The target is a nucleoside deaminase from Ruegeria, or possibly one domain of it. The site spans a stretch of β-strand and the helices and loops around it, mixing hydrophobic and charged side chains. The binder is a nanobody of 125 residues.

Target sequence: MRELDLQHLRETIRIAKESRQAGNHPFGATLVDPNGDVLIRSGNSYKDNKGVGHAELNVAREASRLYDFEFLEKCTLYSSVEPCCMCAGACYWAGIGTVVYGMTEKRLAVLTGDNQENLTLDMPCEAVFSVGQRHVETRGPFSEIEDEVAEGHRGFWQ

Starting nanobody: QVQLVESGGGLVQAGGSLRLACIASGRTSSIRTLAWFRQAPGKEREFVAAIGALTDPTYYGESVKGRFTISRDNAKNTVYLQMNRLKPEDTAVYFCAASKVLLIGFGGEDYFDFWGQGTQVTVSS

Numbering runs sequentially along each chain, not by an antibody scheme. All structures and binding effects here are model predictions, and experiments might show otherwise.

At the start, the nanobody's CDR3 lies along the target's strand, with backbone hydrogen bonds to Leu39, Arg41 and Gly43. CDR2 meets the target's helix at Glu62, Arg65 and Leu66. Each round is compared with the reference, the best design so far, which is initially this one.

## Round 1: position 102

Phenylalanine in place of the binder's Leu102 brings a large predicted loss. The backbone still pairs with the target's Leu39 and Arg41, and the side chain still meets Ile40, but it trades Glu62 for Leu66. A rigid ring probably fits poorly between strand and helix.

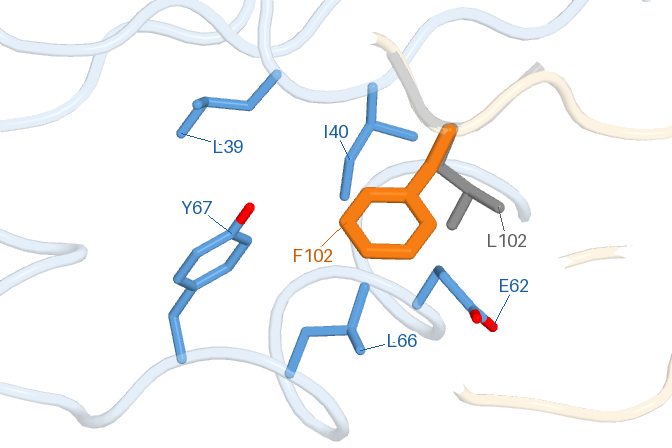
Phenylalanine (orange) in place of Leu102 (gray), with the target's Leu39, Ile40, Glu62, Leu66 and Tyr67 in blue. The close-ups each come from a single predicted structure, whose polar contacts are dashed; the text goes by what most predictions agree on, which may be fewer bonds.

## Round 2: position 106

Tryptophan in place of the binder's Phe106 leaves predicted stability about the same. Phenylalanine rests against the target's Ile15, Glu18, Arg41 and Ser42, whereas tryptophan keeps only Glu18. New contacts elsewhere, including a salt bridge from binder Asp110 to target Arg14, may compensate. The reference stands.

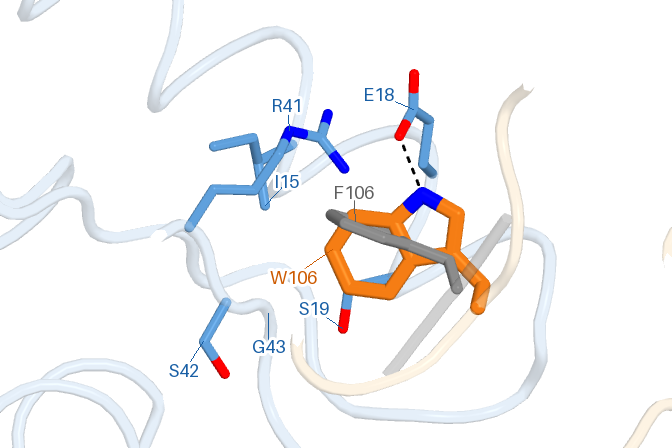
Tryptophan in place of Phe106, with the target's Ile15, Glu18, Arg41 and Ser42.

## Round 3: position 102

Arginine in place of the binder's Leu102 is predicted to destabilize the complex. It keeps leucine's contacts, reaches the target's Leu66 and forms a salt bridge with Glu62. Meanwhile, binder Pro57 and Phe106 lose their contacts with target Glu62 and Ile15, respectively. The ion pair may not repay the cost of putting a charge among hydrophobic residues.

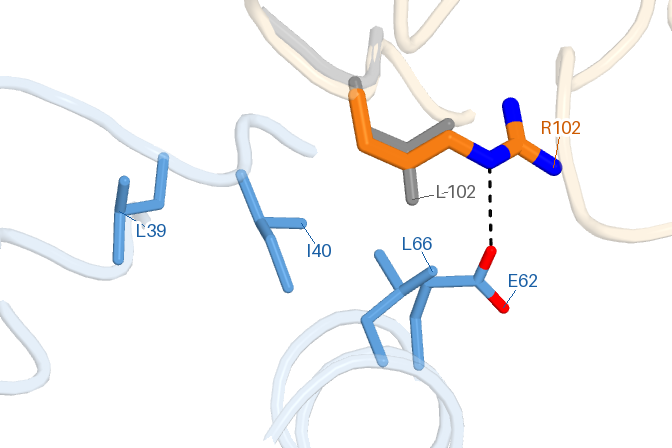
Arginine in place of Leu102, with the target's Leu39, Ile40, Glu62 and Leu66.

## Round 4: position 104

With arginine in place of the binder's Ile104, the predicted loss is large. Isoleucine nestles among the target's Ile40, Ser42, Asn58 and Glu62. Arginine loses Ile40, Glu62 and the backbone bond to Gly43, and brings its positive charge near the target's Arg61. The pose shifts, pulling binder Thr55 off the helix. Poor fit and repulsion likely both contribute.

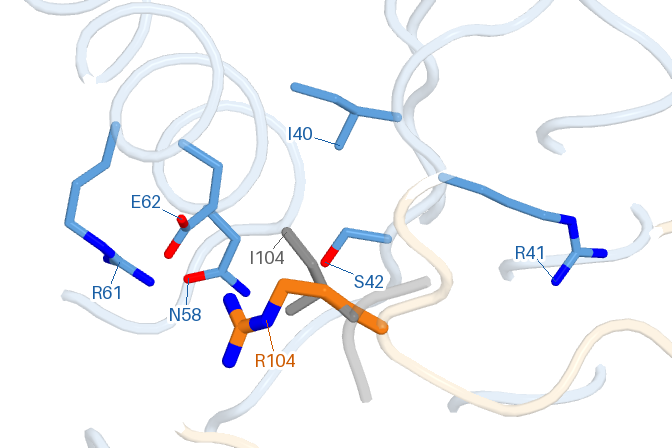
Arginine in place of Ile104, with the target's Ile40, Ser42, Asn58, Arg61 and Glu62.

## Round 5: position 55

Tryptophan in place of the binder's Thr55 gives a predicted loss. Threonine hydrogen-bonds to the target's Glu62 and lies against Arg65 and Leu66, while tryptophan retains only Arg65. The indole seems too bulky to sit so close to the helix.

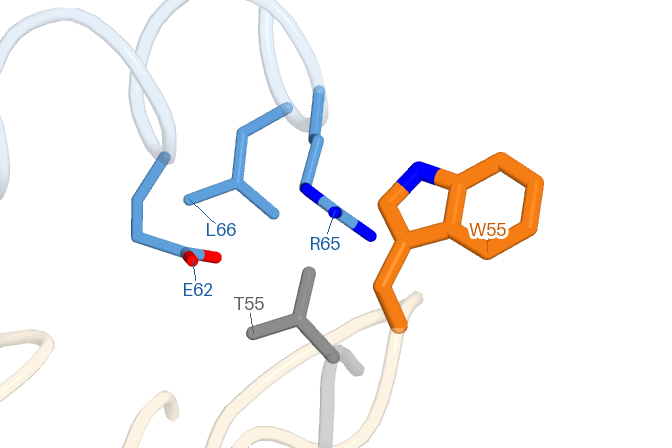
Tryptophan in place of Thr55, with the target's Glu62, Arg65 and Leu66.

## Round 6: positions 102 and 111

Isoleucine in place of the binder's Leu102, together with glutamine in place of Tyr111, is predicted to destabilize the complex. Isoleucine exchanges the target's Glu62 for Leu66. Glutamine preserves tyrosine's hydrogen bonds to the target's Glu11 and Arg41, but not to Glu18. CDR2 also loses packing along the helix. Either substitution, or both, could be responsible.

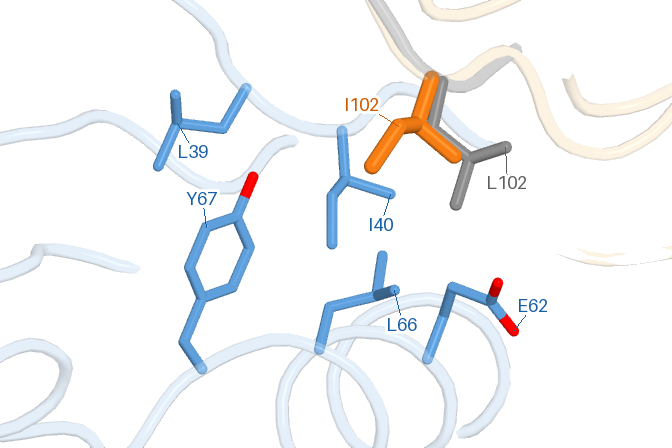
Isoleucine in place of Leu102, with the target's Leu39, Ile40, Glu62 and Leu66.

## Round 7: position 56

Predicted stability hardly moves with glutamate in place of the binder's Asp56. Both acids only graze the target, near Arg65. Binder Thr55 loses its hydrogen bond to target Glu62 and its contact with Leu66, so these may be dispensable in this setting. The reference is unchanged.

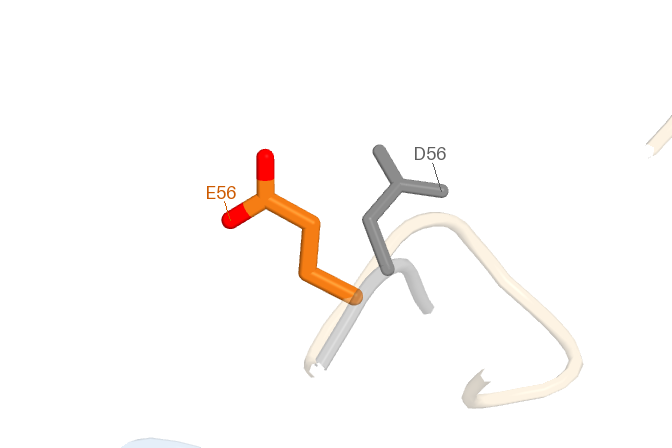
Glutamate in place of Asp56, with no target residue near enough to draw.

## Round 8: positions 54 and 111

Lysine in place of the binder's Leu54 and histidine in place of Tyr111 together yield no clear predicted gain or loss. Lysine touches the target's Leu66, as leucine does. Histidine stays against the target's Arg41 but drops tyrosine's hydrogen bonds. Those bonds may matter little, though the two substitutions could offset each other. Neither is kept.

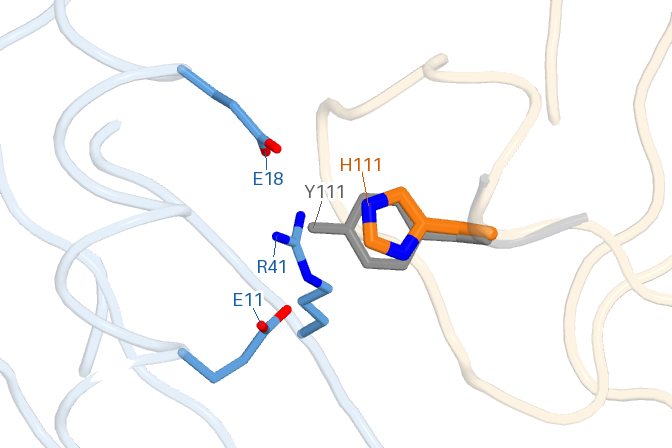
Histidine in place of Tyr111, with the target's Glu11, Glu18 and Arg41.

## Round 9: position 111

Valine in place of the binder's Tyr111 comes out as a predicted loss. Like histidine, it touches the target's Arg41 without the hydrogen bonds, so the contacts alone do not explain the different outcomes. Perhaps a flat ring covers arginine better than a short branched chain, although histidine is only tested in a pair.

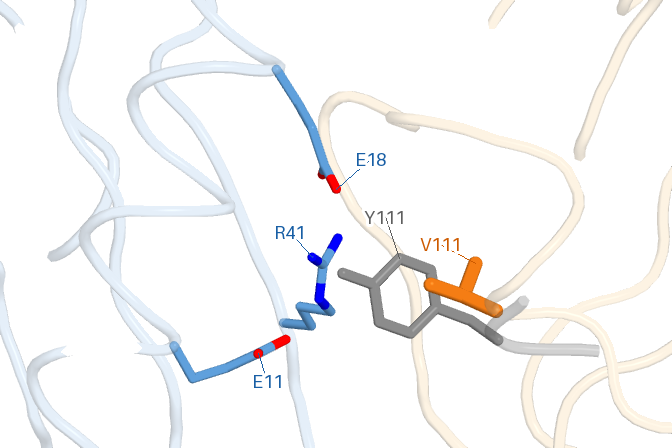
Valine in place of Tyr111, with the target's Glu11, Glu18 and Arg41.

## Round 10: position 102

Tryptophan in place of the binder's Leu102 is predicted to destabilize the complex. It gives up the target's Glu62, spreads over Leu39, Ile40, Leu66 and Tyr67, and hydrogen-bonds to Tyr67. However, binder Thr55 loses its hold on target Glu62 and Arg65, and binder Phe106 leaves target Ile15. Taken together, the variants here suggest that leucine's shape matters more than added contacts.

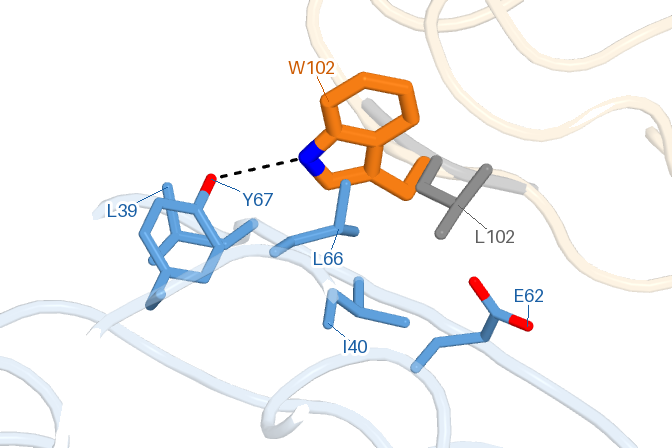
Tryptophan in place of Leu102, with the target's Leu39, Ile40, Glu62, Leu66 and Tyr67.

## Round 11: position 103

Glutamine in place of the binder's Leu103 is predicted to stabilize the complex. Leucine simply leans on the target's Arg41, whereas glutamine hydrogen-bonds to it, and an amide plausibly suits this charged neighbor better. Binder Val101 also gains the target's Val38 and Leu39, while Thr55 and Ile104 lose some packing. This design becomes the reference.

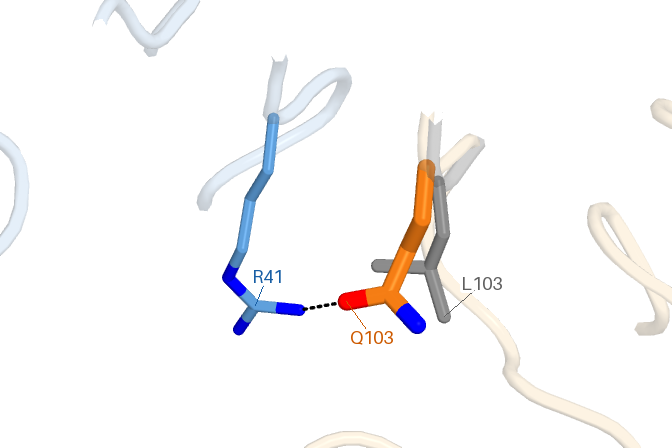
Glutamine in place of Leu103, with the target's Arg41.

## Round 12: position 56

Glycine in place of the binder's Asp56 produces a predicted gain. Neither residue touches the target consistently, so direct contacts do not explain it. Binder Thr55 regains the target's Leu66, perhaps because glycine lets CDR2 settle in a way that neither acid allows. Gly56 joins Gln103 in the reference.

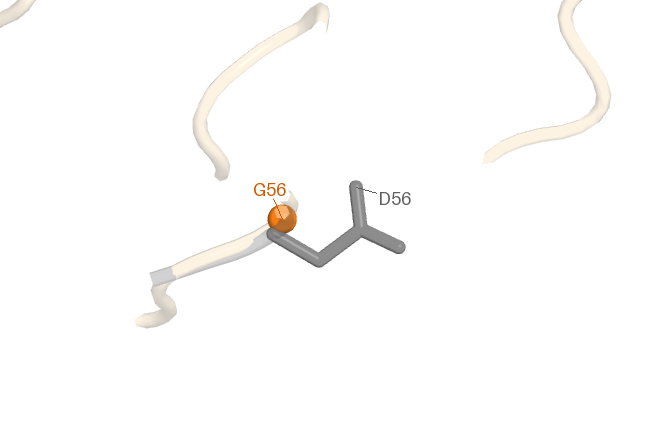
Glycine in place of Asp56, with no target residue close enough to show.

## Round 13: position 55

Tyrosine in place of the binder's Thr55 is predicted to destabilize the complex substantially. It lies against the target's Arg65 and hydrogen-bonds to it, but loses Glu62 and Leu66. Binder Leu54 also comes away from target Leu66. As with tryptophan, bulk probably keeps CDR2 from seating on the helix.

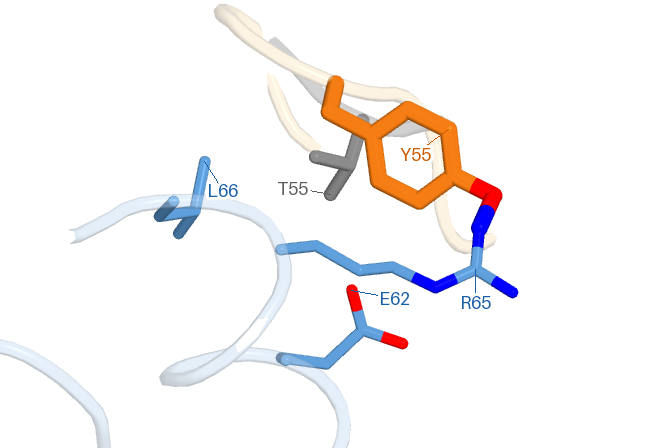
Tyrosine in place of Thr55, with the target's Glu62, Arg65 and Leu66.

## Round 14: positions 101 and 106

Proline in place of the binder's Val101, with isoleucine in place of Phe106, gives a predicted gain. Valine touches the target from Val38 through Arg41, and proline keeps only Val38. Isoleucine retains the target's Ile15, Arg41 and Ser42 but leaves Glu18, which now hydrogen-bonds to the backbone of binder Gly107 and Gly108.

Binder Ile104 regains target Ile40 but loses a backbone bond to Ser42, and binder Gln103 loses its hydrogen bond to target Arg41. Proline may stiffen the loop and isoleucine may make room for Glu18, but their effects cannot be separated. Both enter the reference.

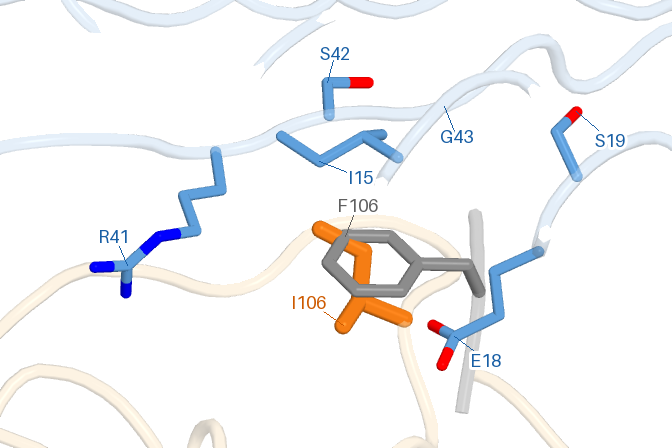
Isoleucine in place of Phe106, with the target's Ile15, Glu18, Arg41 and Ser42.

## Round 15: position 104

Glycine in place of the binder's Ile104 causes a large predicted loss. No reliable pose emerges, so the new contacts are unknown. Removing the side chain presumably empties the space among the target's Ile40, Ser42, Asn58 and Glu62 and loosens the backbone that pairs with its strand.

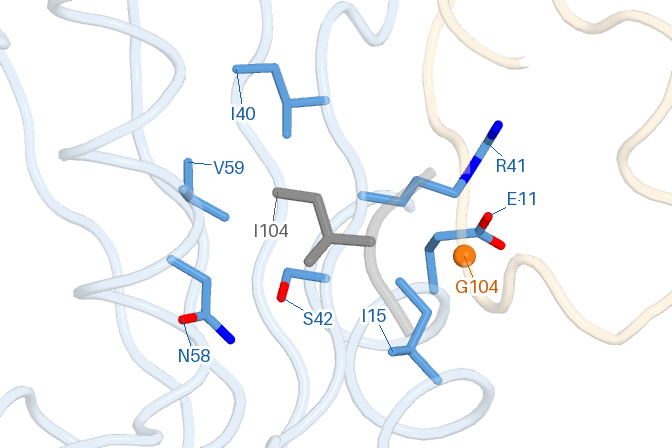
Glycine in place of Ile104, overlaid on the earlier design's pose, with the target's Ile40, Arg41, Ser42 and Asn58.

## What this target wants

The best design is the reference from round 14, carrying Gly56, Pro101, Gln103 and Ile106. Its interface is modelled with confidence, and it is predicted to form a far more stable complex than the starting nanobody.

Final nanobody: QVQLVESGGGLVQAGGSLRLACIASGRTSSIRTLAWFRQAPGKEREFVAAIGALTGPTYYGESVKGRFTISRDNAKNTVYLQMNRLKPEDTAVYFCAASKPLQIGIGGEDYFDFWGQGTQVTVSS

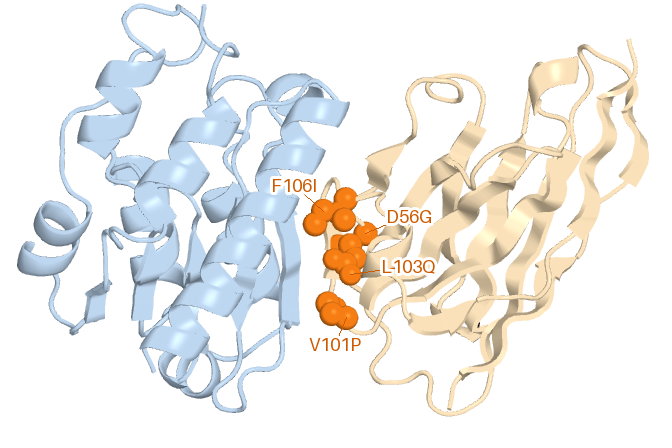
The final complex, with the target in pale blue, the binder in pale orange and the side chains that differ from the start as orange spheres.

The predictions favor a CDR3 whose backbone pairs with the target's strand, anchored by leucine at 102 and isoleucine at 104, both against the target's Ile40 and Glu62. Beside the target's Arg41, they favor polar glutamine at binder position 103 and probably a ring at 111. Pro101 and Ile106 are favored as a pair, with the following glycines offering their backbone to the target's Glu18.

In CDR2, small residues do best, with threonine at 55 against the helix and glycine at 56. Framework Glu62 and Lys65 form salt bridges with the target's Lys47 and Asp48 in both the starting and final designs, but their contribution is untested.

The predictions argue against large aromatics at binder positions 55 and 102, arginine at 102 or 104, glycine at 104 and valine at 111. An added salt bridge or hydrogen bond is not enough here when the surrounding fit suffers.